# Designing a minibinder against a Marinobacter ZrgA protein

A leucine on an exposed strand is the landmark of this site on the Marinobacter ZrgA family zinc uptake protein, offering a hydrophobic patch among acidic and polar neighbours. The starting binder has 68 residues in three helices. All structures and binding effects here are computed, not measured, and may be mistaken.

Target sequence: MKLSRPKPSHLALTLLLLTPSASLLAADALASHEHGHGTLQLAVSGNQVELLLRSPAYNLLGFEHAASTEAERQIRDRVMTWLTQTPLVNTPDQACEIHTSKSHQDNGKASHNHQDEGEHHDESGAGHSDIEISQTLICQGLGDDPELGTPLPERFPELEHLDIEWLSAAGQGAIRLEHGQATFHLAH

Starting binder: DDDDRARIDRLIKAFLSAIEKAEDEDEIFRLIRRFFRMYRRFSRGGGDDDQLFSLLLRIAARKLRDND

The two are predicted to dock like this:
């Protein structure tokens, strides 16, 4: 009746641990902040979706430096408002509603020390800024094999590749959306 | 801060649900790998993962044994 309490699998536990985590961490550390490339991650349980979008600012704003002109600030404000007020994934029936939404500019190592502008402000070495959006969505009727779409590729043409990965009760996976692809299925 | 906790809580719930249904060793490994990738993003790379890692290890080992 009971499972055996002396576990012959004590030896197997060690092997389970060491291989995948190290490789995965190293690959993730090489993560890209390339122009044209963004990432979207979803955790789904019940009718709730937690998501995290991260992208170089260029893909969303059209520039990578800190917004410094009035026109640039207006672009940033419009884009960030849209990003925080639009469900970044949804069902075909638009059954997802935003419960919370938050934006953050991650690791903005923008250097304002441009006194050495021999190579111009473009070569500031301040690097680039990433935009990060997190949302909690409440989605009715997700079902066993939810189909989700994202408005991001249509809204941001400079976002040429969107890597989506998810973990849900229906399954886990990853896909790269390209050229007008906008949908994916959580069970596959 | 509170948003980080919500994302991590949802990720843990999704993982627990998915691993309960997993039927083979490859799927269990893929779930663990996916969880750690996403955990680092959701936690912004911070924090001490040792207690969570130990918990996930015990869950995965139990599932592998039960599927055997």
């Amino acid at each position: 009746m009971k499972l055996s309490r002396p576990k012959p699998s004590h030896l197997a536990l060690t092997l389970l641990l060491l291989t995948p985590s190290a490789s995965l961490l190293a690959a993730d550390a090489l993560a890209s902040h390339e122009h044209g490339h963004g990432t979207l991650q979803l955790a789904v349980s019940g009718n709730q979706v937690e998501l995290l979008l991260r992208s170089p600012a260029y893909n969303l704003l059209g520039f990578e430096h800190a917004a410094s002109t009035e026109a640039e600030r207006q672009i940033r404000d419009r884009v960030m408002t849209w990003l925080t007020q639009t469900p970044l994934v949804n069902t075909p029936d638009q059954a997802c509603e935003i419960h919370t939404s938050k934006s953050h500019q991650d690791n903005g190592k923008a250097s304002h020390n441009h006194q050495d502008e021999g190579e111009h402000h473009d070569e500031s070495g301040a690097g680039h800024s990433d935009i990060e959006i997190s949302q909690t969505l409440i989605c009715q009727g997700l079902g066993d094999d939810p189909e989700l779409g994202t408005p991001l590729p249509e809204r941001f043409p400079e976002l040429e590749h969107l890597d989506i990965e998810w973990l849900s009760a229906a399954g886990q996976g990853a896909i790269r959306l390209e050229h007008g692809q906008a949908t994916f299925h959580l069970a596959h | 801060d509170d948003d980080d906790r919500a994302r991590i809580d949802r990720l843990i719930k999704a993982f627990l649900s998915a691993i309960e249904k997993a039927e083979d060793e490859d799927e269990i490994f893929r779930l663990i790998r996916r969880f750690f990738r996403m955990y680092r993003r959701f936690s912004r790379g911070g924090g001490d993962d040792d207690q969570l890692f130990s918990l996930l290890l015990r869950i995965a080992a139990r599932k592998l044994r039960d599927n055997d």

The binder's first two helices meet over that leucine, target Leu167. Each variant is built on, and compared with, the best design so far, called the incumbent.

## Around target Leu167

The first variant is S17E/R34M. Binder Ser17 rests on target Ala169, while Arg34 lies across Leu167, forming a salt bridge with Glu165 and a hydrogen bond with Gln172. Put simply, the pair is predicted to make the binder stick more tightly, and it becomes the incumbent. The longer Glu17 hydrogen-bonds to target Ser45, and Met34 keeps nonpolar contact with Glu165, Leu167 and Gln172 but forfeits the polar bonds. Neither change can be credited alone.

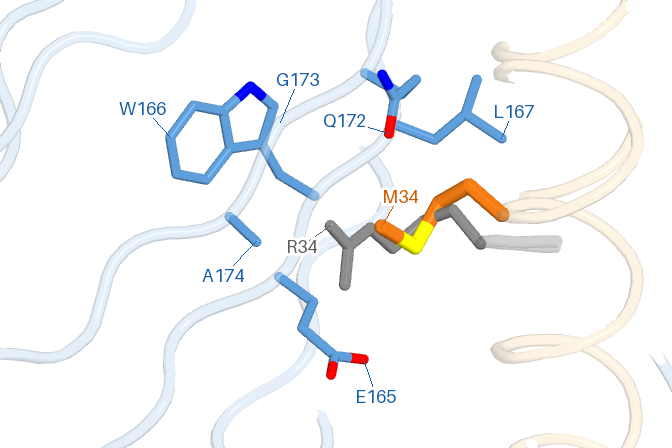
R34M near target Glu165, Leu167 and Gln172, with the old side chain gray, the new one orange and target residues blue. These views use one predicted model apiece and draw its polar contacts as dashes; only those that persist from model to model count as bonds in the text.

A18N replaces a binder alanine that touches target Ala169. Engineered into the incumbent, it is predicted to loosen binding severely. No reliable pose emerges, perhaps because asparagine's short amide cannot find hydrogen-bond partners against this loop.

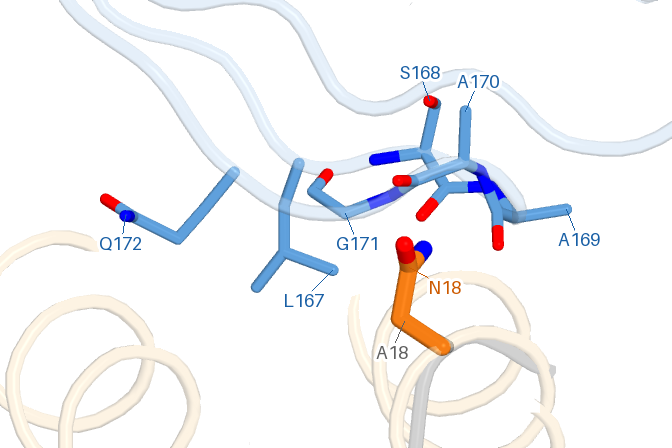
A18N, overlaid on the incumbent's pose, beside target Leu167 through Gln172.

M38I alters a binder methionine lying on target Gln41, Leu42, Ala43 and Trp166. When introduced, it improves predicted binding and is carried forward. Ile38 touches only Gln41 and Trp166, but binder Arg37 gains a backbone hydrogen bond with Gln41 and Phe42 reaches Glu50. The shorter, stiffer side chain may let its neighbours settle closer.

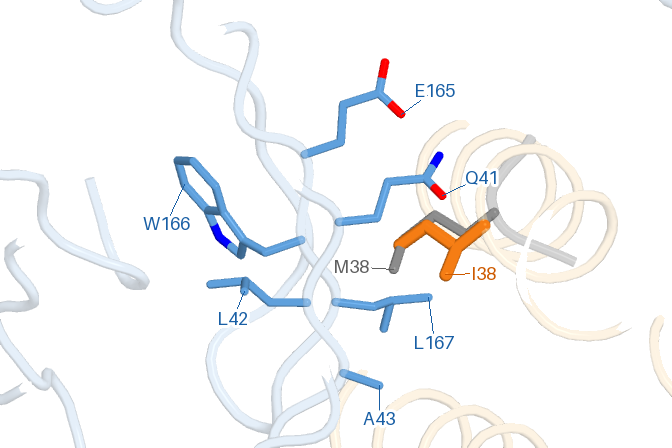
M38I among target Gln41, Leu42, Ala43 and Trp166.

A18N returns on this background, where binder Ala18 only grazes target Leu167, Ser168, Ala169 and Gly171. Relative to the incumbent, it is expected to bind far worse. Again there is no dependable pose, so even a lightly engaged position can be selective.

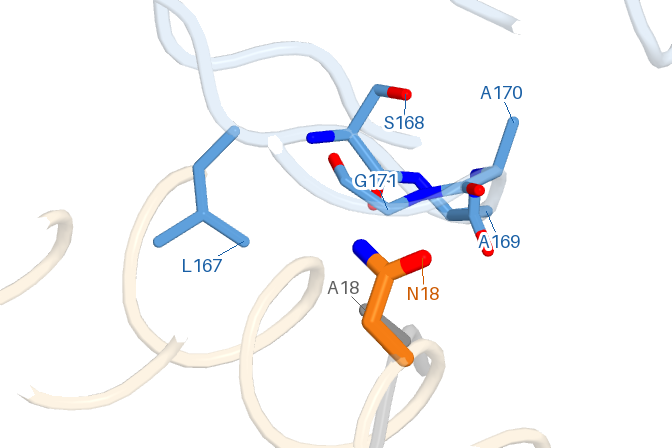
A18N, placed in the incumbent's pose, next to target Leu167, Ser168, Ala169 and Gly171.

## Across the target's strands

A6R lengthens a binder residue that scarcely reaches target Glu50. With it in place, the binder appears in the model to match the incumbent, so Ala6 stays. Arg6 lies against Glu50 without forming a salt bridge, which may be why the complementary charge earns nothing.

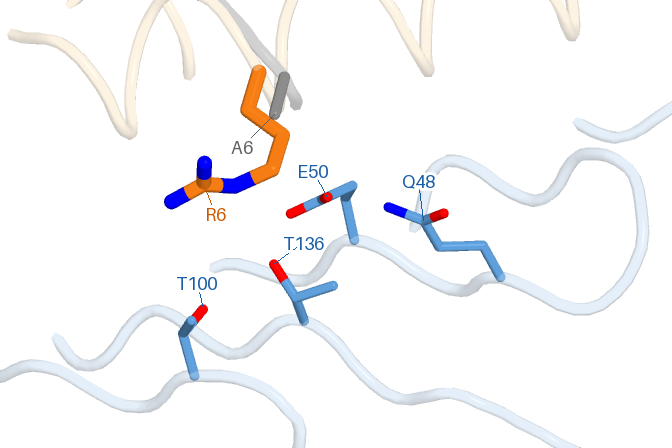
A6R near target Gln48, Glu50, Thr100 and Thr136.

R30M/L31V/F35Y/F42Y reworks the binder's second helix. Arg30 and Leu31 touch target Gln172, Leu31 also meets Gly171, Phe35 covers Leu167, and Phe42 sits on Ala43, Glu50 and Leu52. The predicted result is a binder that sticks far less tightly. The pose shifts, and of the new residues only Tyr35 even brushes the target, at Gln41. Adding hydroxyls and shortening a leucine may spoil the nonpolar fit, though no change is isolated.

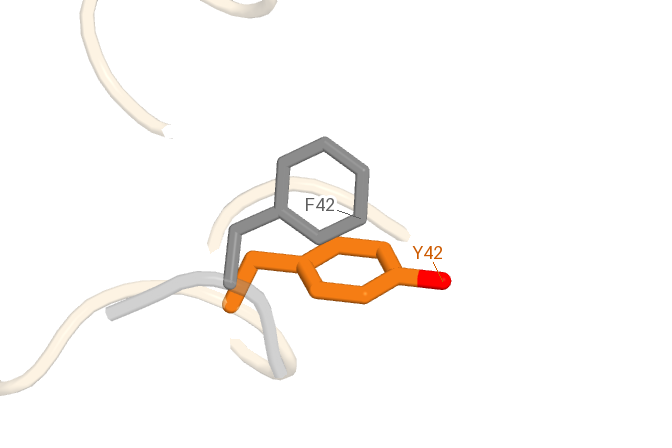
F42Y, with the incumbent overlaid on the variant's pose and no target residue near enough to draw.

R10Q/R30Y/R37Y/R44K exchanges four binder arginines. Arg10 hydrogen-bonds to target Gln48 and the Ser45 backbone, Arg30 touches Gln172, Arg37 pairs with Asp28 and Glu165, and Arg44 pairs with Glu132. Built into the incumbent, the set greatly loosens computed binding. No credible pose remains. Losing the Arg37 salt bridges is one plausible cause, since tyrosine carries no positive charge.

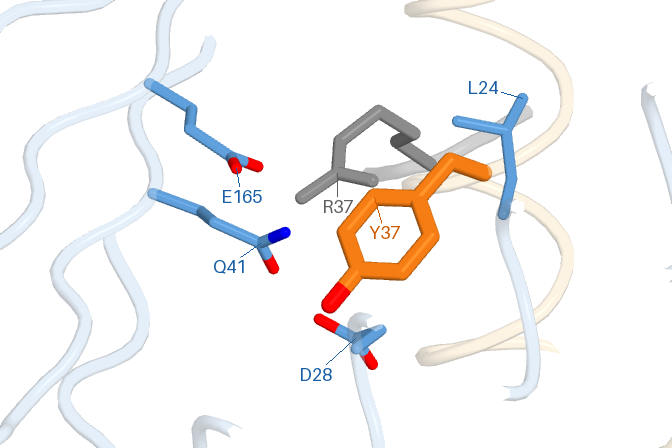
R37Y, overlaid on the incumbent's pose, with target Leu24, Asp28, Gln41 and Glu165.

In A6N/R10N/E17W/R41E, binder Ala6 is barely engaged, Arg10 and Glu17 both bond to target Ser45, and Arg41 lies by Gln41 and the like-charged Arg54. Together these changes sharply impair predicted binding. The binder moves, and none of the new residues holds a steady contact. Glu41 might have complemented Arg54, but any benefit is hidden in a variant that also gives up both bonds to Ser45.

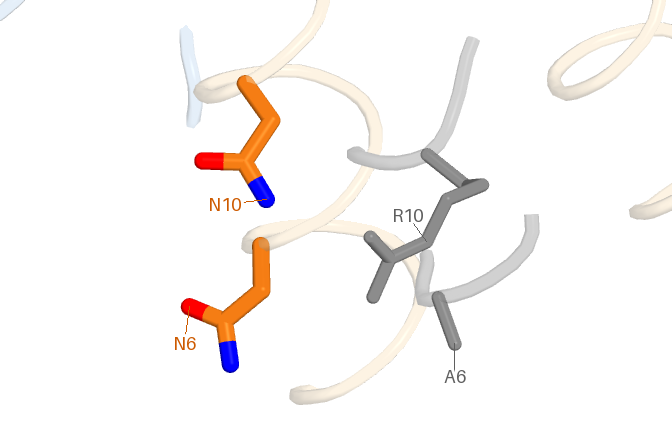
R10N and A6N, with the incumbent overlaid on the variant's pose and no target residue within drawing range.

R10S/E17M/A18L/R37K alters the same two binder partners of target Ser45, plus Ala18 beside Ala169 and Arg37, which bridges Asp28 and Glu165. Against the incumbent, it is predicted to bind much worse. No pose is trustworthy. Lysine preserves the charge at 37, so lost hydrogen bonds or a poorly fitting Leu18 are likelier suspects, though unproven.

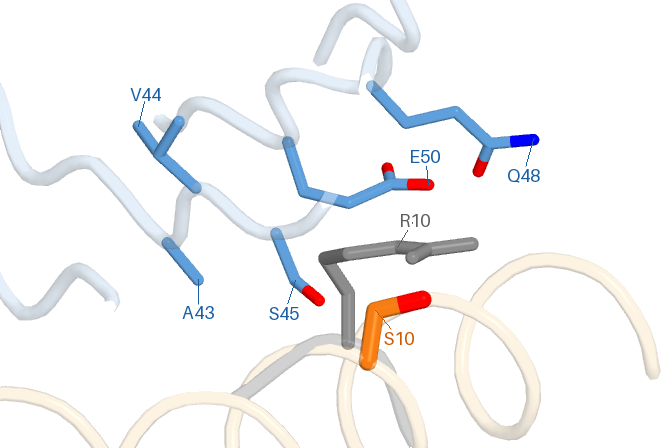
R10S, placed in the incumbent's pose, over target Ala43, Ser45, Gln48 and Glu50.

## The nonpolar centre and its rim

D1Q/F15I/K21I/L31M combines two marginal binder positions, Asp1 near target Lys102 and Lys21 near Ala169, with Phe15 on Leu167 and Leu31 on Gly171 and Gln172. So changed, the modelled binder falls far short of the incumbent. It finds no convincing pose. Both central replacements remain hydrophobic, so if they are responsible, shape matters as well as greasiness.

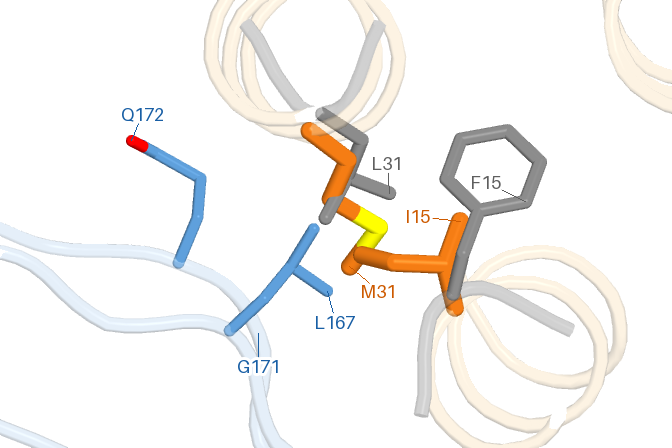
L31M and F15I, overlaid on the incumbent's pose, by target Leu167, Gly171 and Gln172.

R10V/A18Q/R30A/R44G removes the binder arginines facing target Ser45 and Gln48, Gln172, and Glu132, and enlarges Ala18 beside Ala169. Put simply, the binder is predicted to stick about as before, and the incumbent stands. Val10 keeps only nonpolar contacts and the Glu132 salt bridge disappears, but Gln18 hydrogen-bonds to the backbone of Ser168 and Ala169. Gains may offset losses. Size alone therefore seems not to explain A18N, as glutamine's extra methylene may bring its amide within bonding reach.

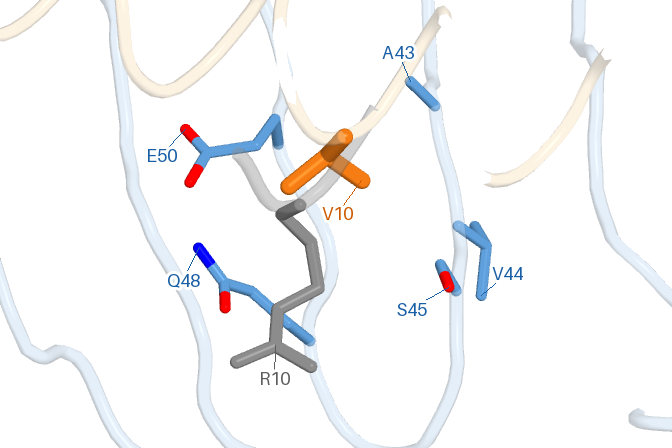
R10V against target Ala43, Val44, Gln48 and Glu50.

A6R/I32L/M34R/L57K involves binder Ala6, just short of target Glu50, Met34, which lies on Glu165 and Gln172, and Ile32 and Leu57, which have no steady target contact. Engineered into the incumbent, the set tightens predicted binding, and all four changes are kept. Arg6 now forms a salt bridge with Glu50 and a hydrogen bond with Thr136. Arg34 regains its bonds to Glu165 and Gln172 and adds one to the Gly173 backbone, while Leu32 and Lys57 both reach Leu18 on a target helix. Because A6R alone was neutral, the gain presumably needs some of the other changes.

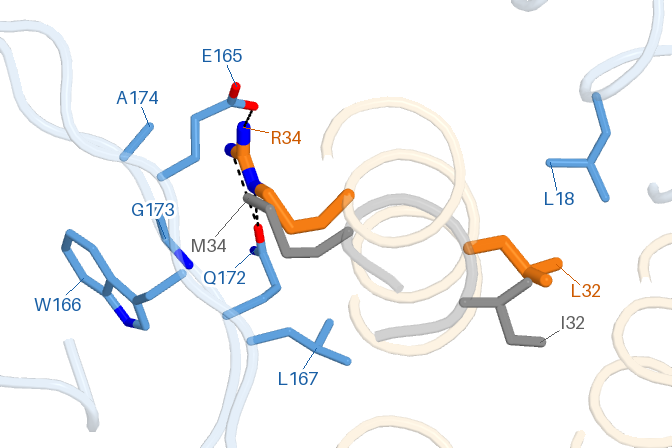
M34R and I32L, with target Glu165, Leu167, Gln172, Gly173 and Leu18.

## The target's helices and acidic patches

In R10K/K13R/F29K/R41K, binder Arg10 and Lys13 meet target Ser45, Phe29 rests on Thr14 and Leu17, and Arg41 hydrogen-bonds to Ser32 and the Asp28 backbone. When introduced, the set has no clear effect on predicted binding and is not adopted. Lys10 reproduces the arginine's hydrogen bonds, whereas Lys29 loses contact and Lys41 keeps only Gln41. Those lost contacts with the target's helices appear dispensable.

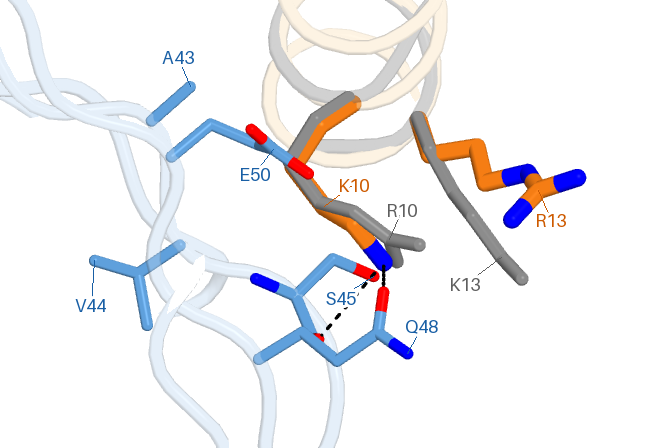
R10K and K13R near target Ala43, Ser45, Gln48 and Glu50.

D3N/F29R/F35D/F42A replaces binder Asp3, paired with target Lys102, and three phenylalanines: Phe29 on Thr14 and Leu17, Phe35 at the edge of Leu167, and Phe42 on Gln41, Ala43 and Leu52. Relative to the incumbent, it is expected to bind far worse. No reliable pose is found. Since position 29 has just tolerated lysine, suspicion falls more on the charge placed beside Leu167 and the ring removed from position 42.

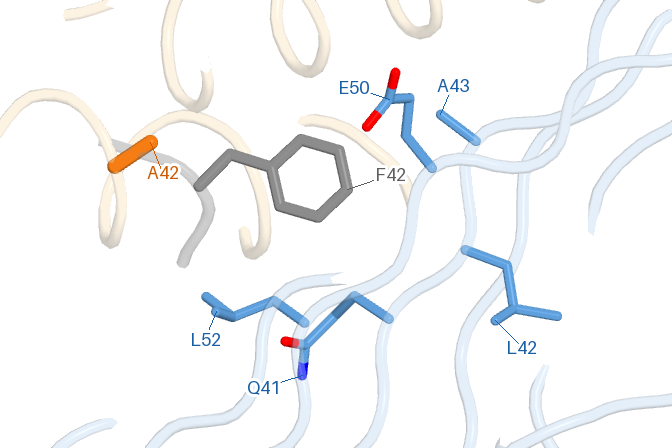
F42A, overlaid on the incumbent's pose, above target Gln41, Ala43, Glu50 and Leu52.

R10Y/L56I changes binder Arg10, bonded to target Ser45 and Gln48, and Leu56, which has no steady target contact. With both in place, the binder appears to equal the incumbent in the prediction, and does not replace it. Tyr10 spans Ser45, Gln48 and Glu50 and retains a hydrogen bond to Gln48, while Ile56 stays uninvolved. Positive charge seems optional at position 10.

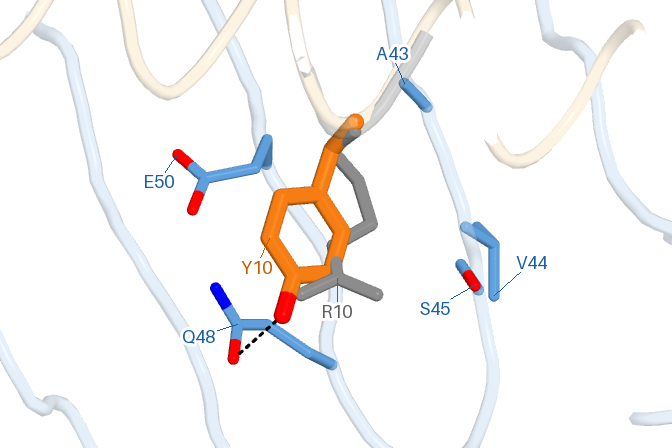
R10Y beside target Ser45, Gln48 and Glu50.

D3E/D24G/F29E/I38M alters binder Asp3 at target Lys102, the non-contacting Asp24, Phe29 on Thr14 and Leu17, and Ile38 on Gln41, Glu165 and Trp166. The binder is predicted to stick much as before, so the incumbent remains. Glu3 keeps the salt bridge and adds a hydrogen bond to His104, and Met38 regains Leu42, but Arg6 loses Glu50 and Thr136. Isoleucine's earlier advantage may be masked here or depend on context.

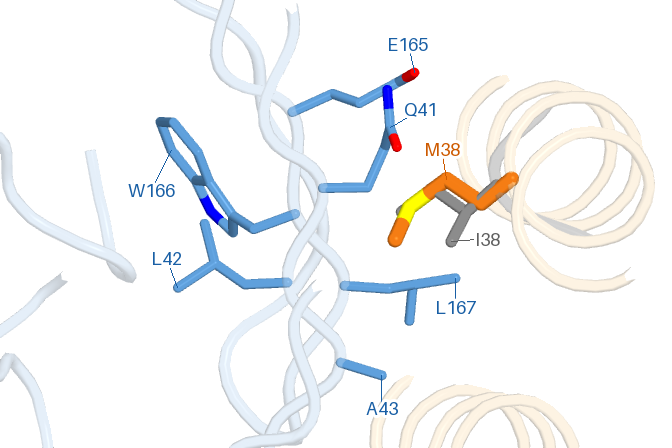
I38M among target Gln41, Leu42, Glu165 and Trp166.

## The strands flanking target Ala169

R34F replaces the binder arginine that covers target Leu167 and bonds to Glu165, Gln172 and Gly173. Engineered into the incumbent, it drastically loosens predicted binding. Phe34 lies on Gln172, Gly173 and Ala174, away from Glu165 and Leu167, and binder Arg37 loses its salt bridge with Asp28. Methionine served here earlier without any charge, so the rigid ring's poor fit probably matters alongside the lost bonds.

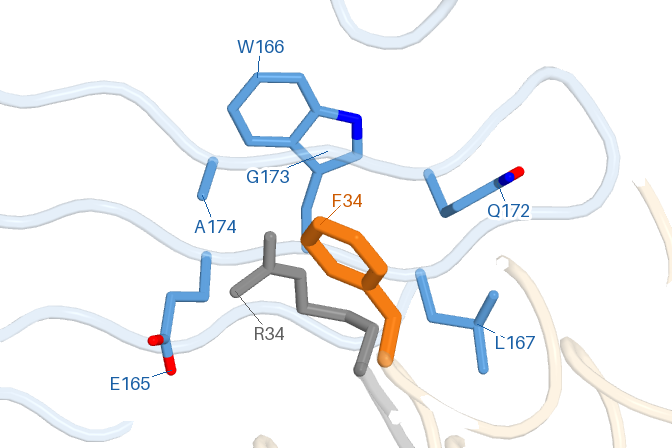
R34F near target Glu165, Leu167, Gln172, Gly173 and Ala174.

A14V/F29W/L31A/D68Y changes binder Ala14 and Leu31, both on target Leu167, along with Phe29 on Thr14 and Leu17, and Asp68, paired with Arg5. When introduced, the set leaves predicted binding roughly unchanged and is not carried forward. The pose differs, however, and none of the new residues touches the target steadily. The contacts do not explain the tie, which is no evidence that the original interface tolerates these changes.

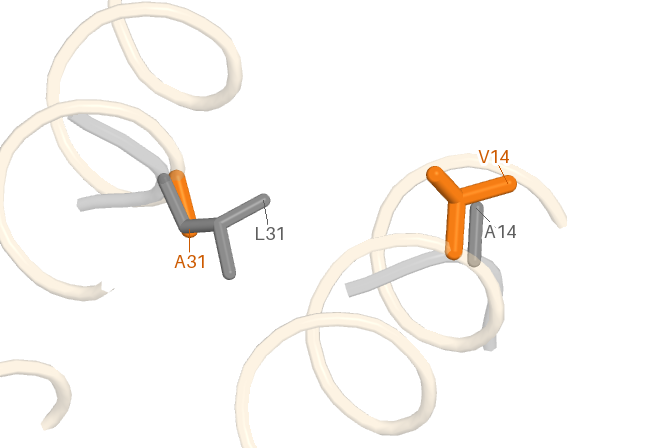
A14V and L31A, with the incumbent overlaid on the variant's pose and no target residue close enough to show.

## What the target asks of a binder

The best design is the one produced by A6R/I32L/M34R/L57K. It differs from the start by A6R/S17E/I32L/M38I/L57K and is predicted to bind far better, with a confidently modelled interface.

Final binder: DDDDRRRIDRLIKAFLEAIEKAEDEDEIFRLLRRFFRIYRRFSRGGGDDDQLFSLLKRIAARKLRDND

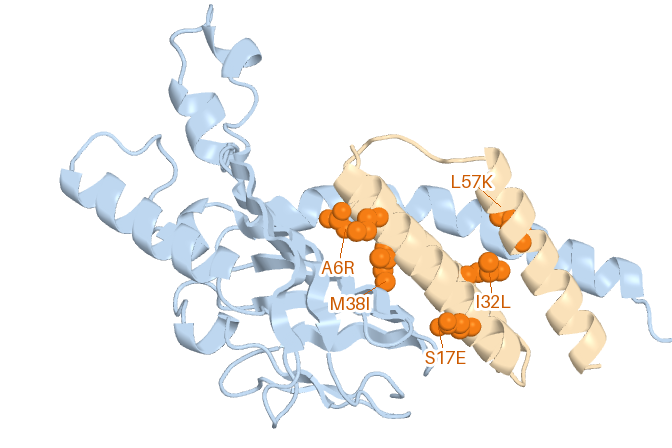
The final complex, with the target pale blue, the binder pale orange and side chains that differ from the start as orange spheres.

The predictions favor a closely fitted nonpolar centre, with binder Leu11, Ala14, Phe15 and Leu31 around target Leu167, Ile38 on Gln41 and Trp166, and Phe42 over Ala43 and Leu52. Around it they favor complementary polar groups: Arg34 and Arg37 at Glu165, Arg6 at Glu50, Glu17 at Ser45 and an acid at position 3 facing Lys102. Binder Leu32 and Lys57 extend the interface to target Leu18, though their separate worth is untested.

Binder position 34 suits a long, flexible side chain, and position 18 takes alanine or, in one combination, glutamine. Positions 10 and 29 are permissive, the former accepting lysine, tyrosine or valine alongside other changes. The clearest things to avoid are asparagine at 18 and phenylalanine at 34. Evidence from combined changes also argues against disturbing Phe15, Phe35, Phe42 or Arg37, or giving up both hydrogen bonds to target Ser45 at once.